Editing a nanobody against a DUF124 protein

An arginine on one of the target's strands faced both an aspartate and a lysine of the starting nanobody, with attraction and repulsion side by side. The target was a DUF124 domain-containing protein from Reyranella sp., possibly a single domain of it. All structures and binding changes here came from a computational model of the interface, and none was measured.

Target sequence: MQYLGALRGEGTLVGSDGQSFGHVDYDIDGFVSHTKEVVGSGELQMPPEALDLAFGRTDLVLQTEGGLSLALRFSGKRLANGSGAAHVDITAGLPPRQKWRRR

Starting nanobody: QVQLVESGGGLVQPGGSLRLSCVASGFPLSLYKVNWFRQAPGKEREFVAGVSSYGIHTYYADSVKGRFTVSRDDAKNTVYLQMNSLKPEDTGVYYCKRSDVVTGEDLWGQGTQVTVSS

Predicted complex (target, then binder):
């Protein structure tokens, strides 16, 4: 995969049923896959109680303050009760390749 | 008092191996994702490999996939980059970076030189 850079910011995590899981900070690394698709991998930080409720759901969207709607899936284990950090894969909604700027 | 310190660089022949270490001081590294970058003379810093907080996910630039392995040992507050089958194009200064998702701030190490030459 070819690295594009990072998207960072704040947003709100919501489910397809309209449930809000509240405020999220995110740091997503973007890549171009071998199939020329833009994919993302990164981390969220959110209140631990909200993460406990959201973790494992497959219908989640991160609504960024910058106006993106990022479909995501949690990856890995829920490691520690009381941690607000989680790793995610972004499945849709990332900017096209030419819109990324490296830091 | 927080810092990252890289070590383990050196001069190696093509096809050789090196293991880099990124040791954190003043904070628990397990809470953060860590990415490795490298910079060759006259070029921009490029991504090499990364590992998520808690060590669950790893990801690699295409140029190093299958040759490099990133890992972490949170008990030692350290992230490693195992570099195998080294090529001259792997030459550069290697940096580790910790990103703080909440503050948006990065912490960089000072770098360790890797030179692959016959």
């Amino acid at each position: 995969m070819q690295y594009l850079g990072a998207l960072r910011g704040e947003g709100t995590l919501v489910g397809s049923d309209g449930q809000s899981f509240g405020h999220v900070d995110y740091d997503i690394d973007g890549f171009v896959s071998h199939t020329k698709e833009v994919v993302g991998s990164g981390e969220l930080q959110m209140p631990p109680e909200a993460l406990d409720l959201a973790f494992g759901r497959t219908d989640l969207v991160l609504q960024t303050e910058g106006g993106l709607s990022l479909a995501l899936r949690f990856s890995g284990k829920r490691l520690a009760n009381g941690s607000g950090a989680a790793h995610v894969d972004i499945t849709a909604g990332l900017p096209p390749r030419q819109k990324w700027r490296r830091r | 008092q927080v810092q990252l310190v890289e070590s383990g660089g050196g001069l190696v022949q093509p096809g050789g191996s090196l293991r880099l270490s990124c040791v954190a001081s003043g904070f628990p590294l397990s809470l953060y994702k860590v990415n490795w970058f490298r910079q060759a003379p006259g070029k921009e810093r490029e991504f090499v490999a990364g590992v998520s907080s808690y060590g669950i996910h790893t990801y690699y630039a295409d140029s190093v996939k299958g040759r490099f392995t990133v890992s972490r040992d949170d008990a030692k507050n350290t992230v490693y980059l195992q570099m195998n089958s080294l090529k001259p194009e792997d030459t550069g200064v290697y940096y580790c970076k910790r990103s703080d998702v909440v503050t948006g701030e990065d912490l960089w190490g000072q770098g360790t030189q890797v030179t692959v030459s016959s």

Numbering runs sequentially along each chain, without an antibody scheme. The arginine was target R8, beside binder D106 and K97. Nearby, binder K33 paired with target D27 and D29, while framework F37 and F47 rested on target Y3. Every edit was made to the binder, in the best design so far, here called the working design.

Predicted binding after Y54L and I56L was worse than that of the starting design. Both original CDR2 residues had leaned on target L79. The model could not place the new design reliably, so neither leucine could be singled out, and both were dropped.

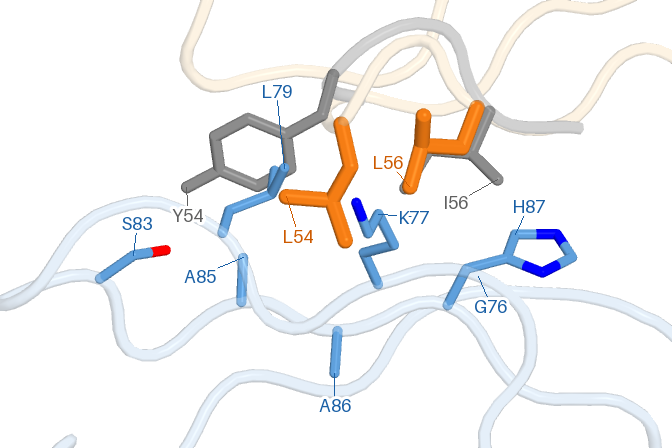
Y54L and I56L near target K77 and L79, with old side chains gray, new ones orange and target residues blue. The close-ups each come from a single predicted structure, whose polar contacts are dashed; the text counts only contacts that most of the models share.

Y59F and V102L, placed in the working design, seemed inconsequential for predicted binding. Binder F59 lay against target F31 as the tyrosine had, suggesting that the ring sufficed for that contact. In CDR3, L102 kept target Q45 and also reached D25, with no evident net benefit. Neither edit was kept.

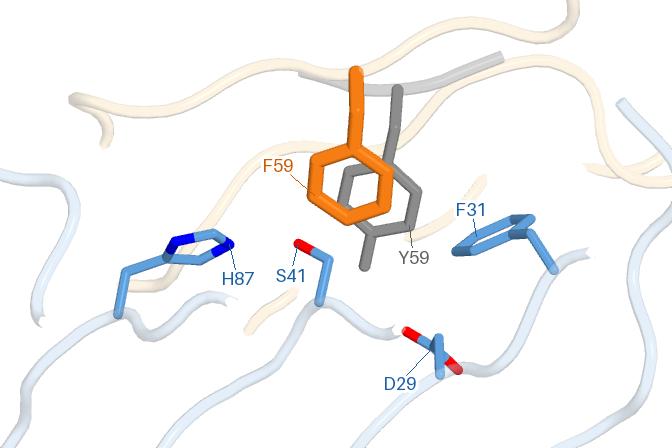
Y59F beside target F31, S41 and H87.

The K33P and S53G variant was predicted to perform worse than the working design. Binder K33, in CDR1, had formed salt bridges with target D27 and D29, and S53, in CDR2, had hydrogen-bonded to target E43. Proline and glycine offer no such polar side chains, a plausible cost, though no dependable pose emerged. The pair was discarded.

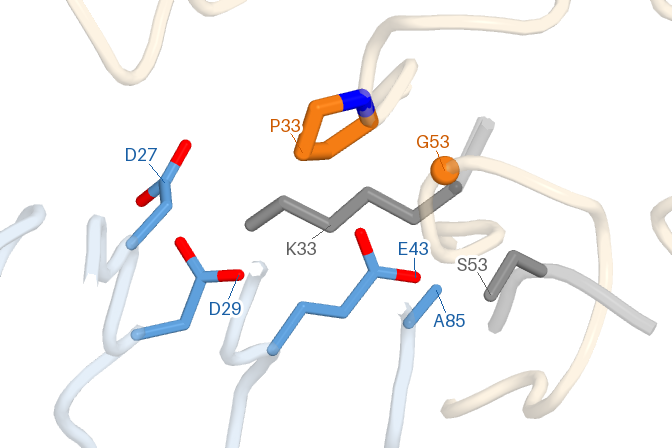
K33P and S53G near target D27, D29 and E43.

With S53L and G104R, the binder was predicted to bind much more tightly. Binder L53 traded the serine's side-chain hydrogen bond for packing against target E43, keeping the backbone bond. In CDR3, R104 retained the glycine's backbone bond to target R8, lay along R8 and G9, and formed a salt bridge with E10. Binder Y59 also gained contact with target M1. A long, positive side chain plausibly suited the acidic E10, but the credit could not be divided between the edits. This became the working design.

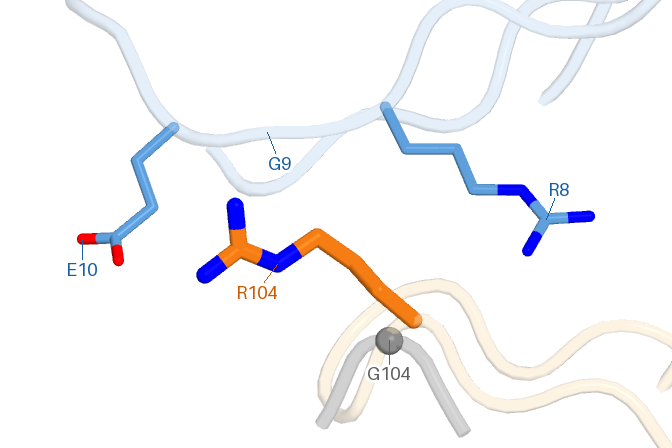
G104R beside target R8, G9 and E10.

Modelled binding after Y54H and V102N fell below that of the working design. Binder H54 still met target L79, but N102 lost the valine's contact with target Q45 and only grazed D25. Since leucine had seemed acceptable at 102, that position may prefer a nonpolar side chain, though the histidine could also have contributed. Both were set aside.

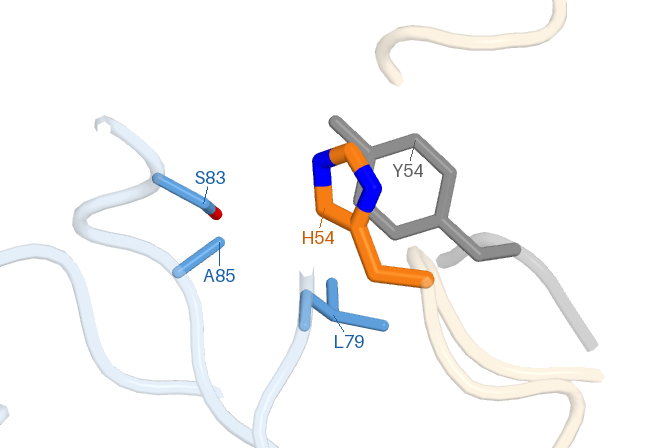
Y54H near target L79, with the old binder laid onto the new pose.

D106W appeared strongly unfavorable to predicted binding and was not kept. It removed the CDR3 salt bridge with target R8, and the model found no trustworthy pose. A bulky, neutral ring cannot balance the arginine's charge, which may have mattered all the more with binder K97 close by.

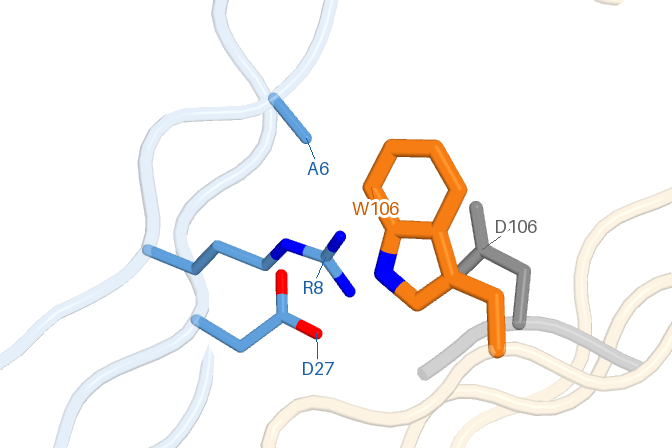
D106W near target R8 and D27.

Against the target, the I56F and V101I variant was predicted to do worse than the working design. Binder I56 had rested on target G76, which F56 hardly reached. In CDR3, I101 kept target D25, Y26 and D27 and added E43, L44 and Q45. Elsewhere, binder Y59 left target M1, and binder S99 lost its hydrogen bond to target R8. The wider contact at 101 may have come at the expense of the fit elsewhere. Neither edit was retained.

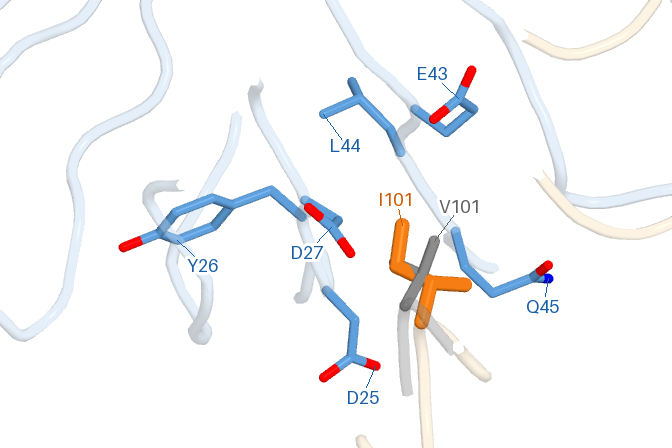
V101I among target D25, Y26, D27, E43, L44 and Q45.

With K33Y, the binder was expected to bind far more loosely, and the edit was dropped. The lysine's salt bridges to target D27 and D29 were forfeited, and no reliable pose remained. This single edit isolated the position, and suggested that the acidic patch needed a positive partner, had no room for a ring, or both.

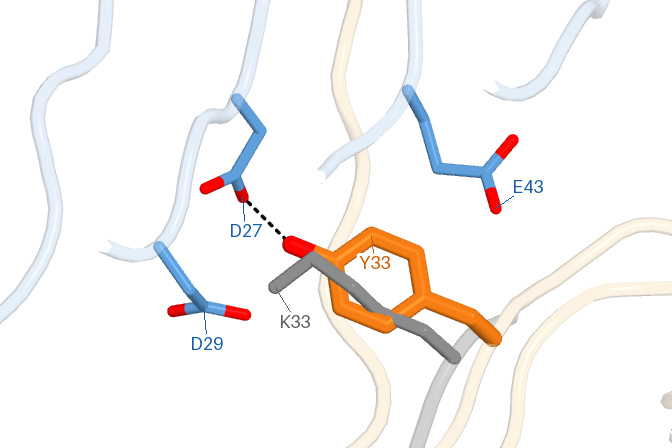
K33Y near target D27, D29 and E43.

Predicted binding after S52E and R104L was far worse than that of the working design. Binder S52, in CDR2, had touched target H87, and R104 had paired with target E10. Leucine cannot make that salt bridge, and glutamate added negative charge near target E43. Either could have hurt, but the pose was too uncertain to tell. Both were discarded.

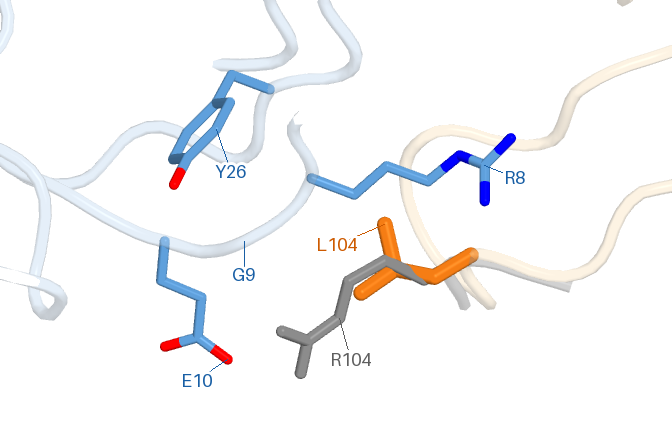
R104L near target R8, G9 and E10.

K33P and S99H together seemed very unfavorable to modelled binding and were not carried forward. The proline again removed the salt bridges to target D27 and D29, while histidine replaced the small CDR3 serine that had bonded to target R8. No convincing pose emerged. Given the earlier results at 33, losing the lysine might have been enough.

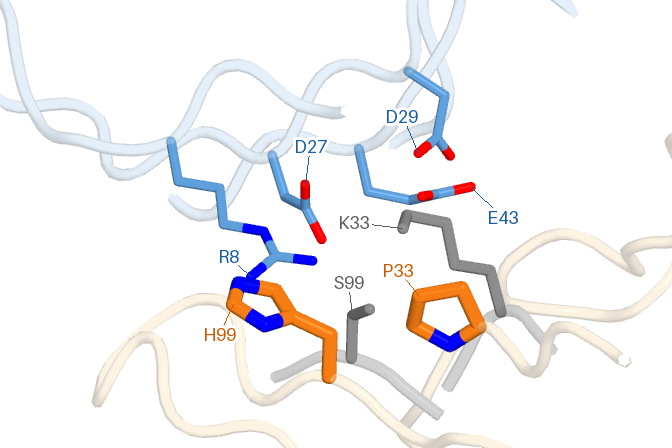
K33P and S99H near target R8, D27, D29 and E43.

The Y59G and S99T variant was predicted to perform far worse than the working design. By then binder Y59, in CDR2, lay against target M1, F31 and S41 and hydrogen-bonded to S41 and H87. Glycine removed the ring that phenylalanine had preserved, a likely cost, although threonine may also have disturbed the bond to target R8. The complex could not be modelled with confidence, and both edits were dropped.

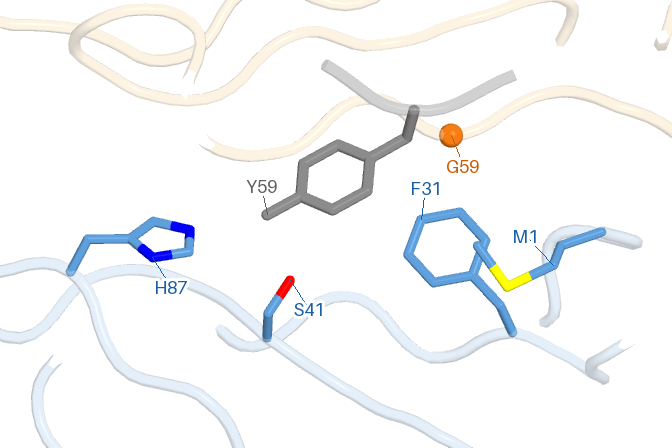
Y59G near target M1, F31, S41 and H87.

With Y54M, the binder was predicted to bind more tightly. The tyrosine had contacted target L79, whereas methionine reached both L79 and K77. Its flexible, unbranched chain perhaps followed this target loop better than a ring could. The edit entered the working design.

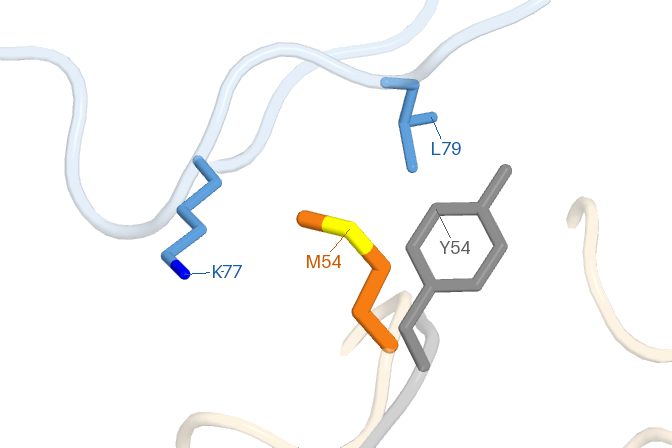
Y54M beside target K77 and L79.

Computed binding after N35W and M54D was better than that of the working design. In CDR1, binder N35 had only brushed target Y3 and D29, while W35 sat against both and against F31, plausibly filling space beside the aromatic patch. Binder D54 gave up target L79 but stayed against K77, a suitable neighbor for an acid, though no salt bridge appeared. Binder K33 exchanged packing against target D27 for a bond to its backbone, binder H57 gained contact with target S75, and binder L53 and I56 lost target A86 and G76, respectively. Both edits were carried forward, their separate effects unknown.

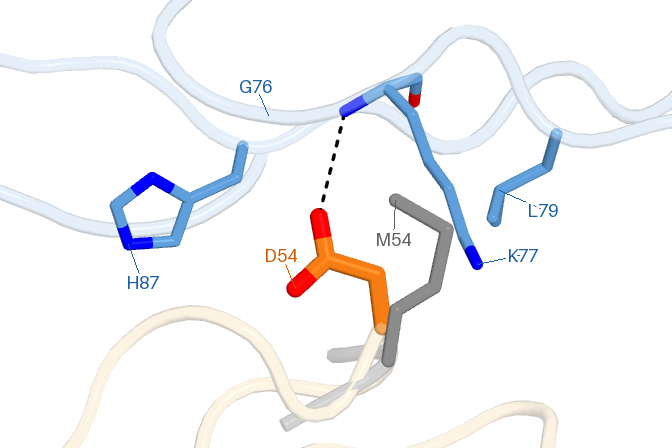
M54D near target K77 and L79.

S52T and E105L appeared to make little difference to predicted binding and were not adopted. Binder T52 settled against target H87, which the serine had only skimmed, while CDR3 position 105 made no lasting contact as either residue. The backbone bonds linking binder K33 to target D27 and binder L53 to target E43 were lost, possibly offsetting any gain.

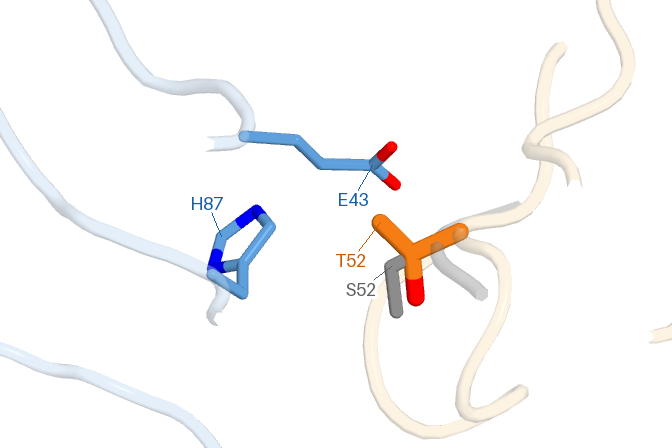
S52T beside target E43 and H87.

The L53D and R104T variant was predicted to fare far worse than the working design. Binder L53 had lain against target E43 and L79, and R104 by now formed salt bridges with target D25 as well as E10. The edits put an acid beside E43 and took a positive charge from the other acids, so both were plausibly costly. No credible pose was found, and neither was kept.

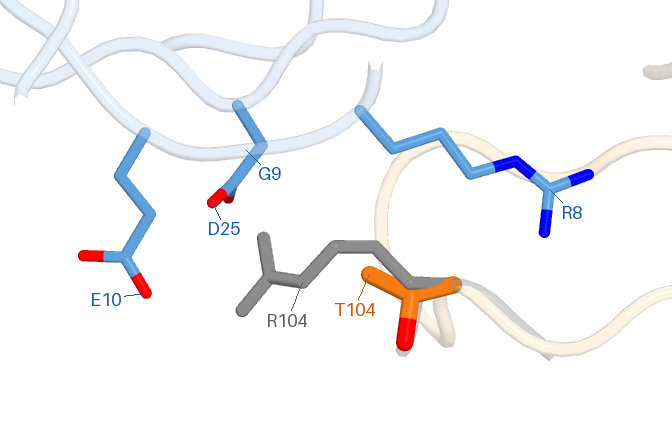
R104T near target R8, G9, E10 and D25.

With I56L and R104D, the binder was expected to bind much more loosely. Binder L56 touched target K77 just as the isoleucine had. D104 formed salt bridges with target R8 and R103, but lost E10, D25 and the backbone bonds to R8 and G9. Binder K33 also lost its bond to the backbone of target D27. The new charge pairs apparently could not replace the arginine's network, though the leucine's share was not isolated. Both were dropped.

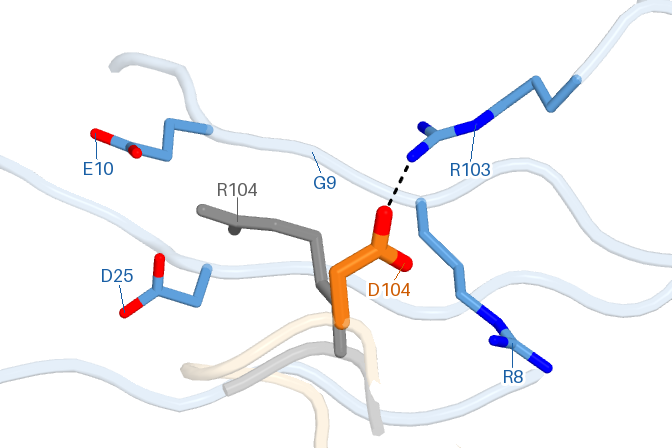
R104D among target R8, G9, E10, D25 and R103.

Predicted binding after H57S and V101M was worse than that of the working design. In CDR2, S57 hydrogen-bonded to target H87 but lost the histidine's hold on target S75. Binder M101 left target D25, Y26 and D27 for E43 and L44, keeping Q45. Those losses may have outweighed the new contacts, including that of binder I56 with target G76. Neither edit was kept.

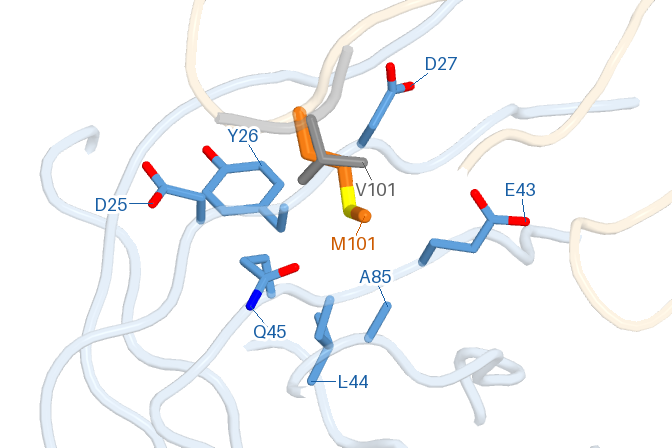
V101M among target D25, Y26, D27, E43, L44 and Q45.

The best design overall carried N35W, S53L, Y54D and G104R. It was predicted to bind far better than the start, with a confidently modelled interface.

Final nanobody: QVQLVESGGGLVQPGGSLRLSCVASGFPLSLYKVWWFRQAPGKEREFVAGVSLDGIHTYYADSVKGRFTVSRDDAKNTVYLQMNSLKPEDTGVYYCKRSDVVTREDLWGQGTQVTVSS

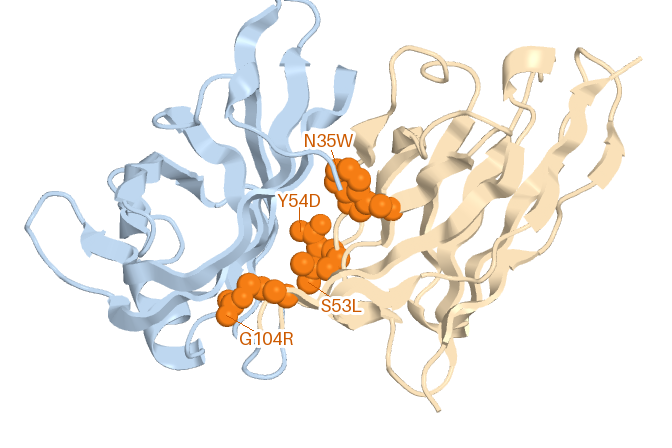
The final complex, with the target pale blue, the binder pale orange and side chains that differ from the start as orange spheres.

The predictions favored matching this target's charges: binder K33 against target D27 and D29, binder D106 against target R8, and a long, positive side chain at binder 104 reaching target E10 and D25. Single edits supported the first two, while the case for R104 rested on paired edits. Around target Y3 and F31, the favored design used aromatic residues at binder 35 and 59, alongside the untested F37 and F47. It also kept leucine at 53 over target E43, histidine at 57 against target S75, a small serine at 99 and a compact valine at 101. Beside target K77, methionine improved position 54, and aspartate served there in the company of W35.

The predictions disfavored replacing K33 or D106 with rings, and every design that removed R104, stripped the ring from 59, enlarged 101 or changed I56 also fared worse. Extra contacts alone were a poor guide, and the favored designs added theirs while keeping the salt bridges to target R8, D27 and D29.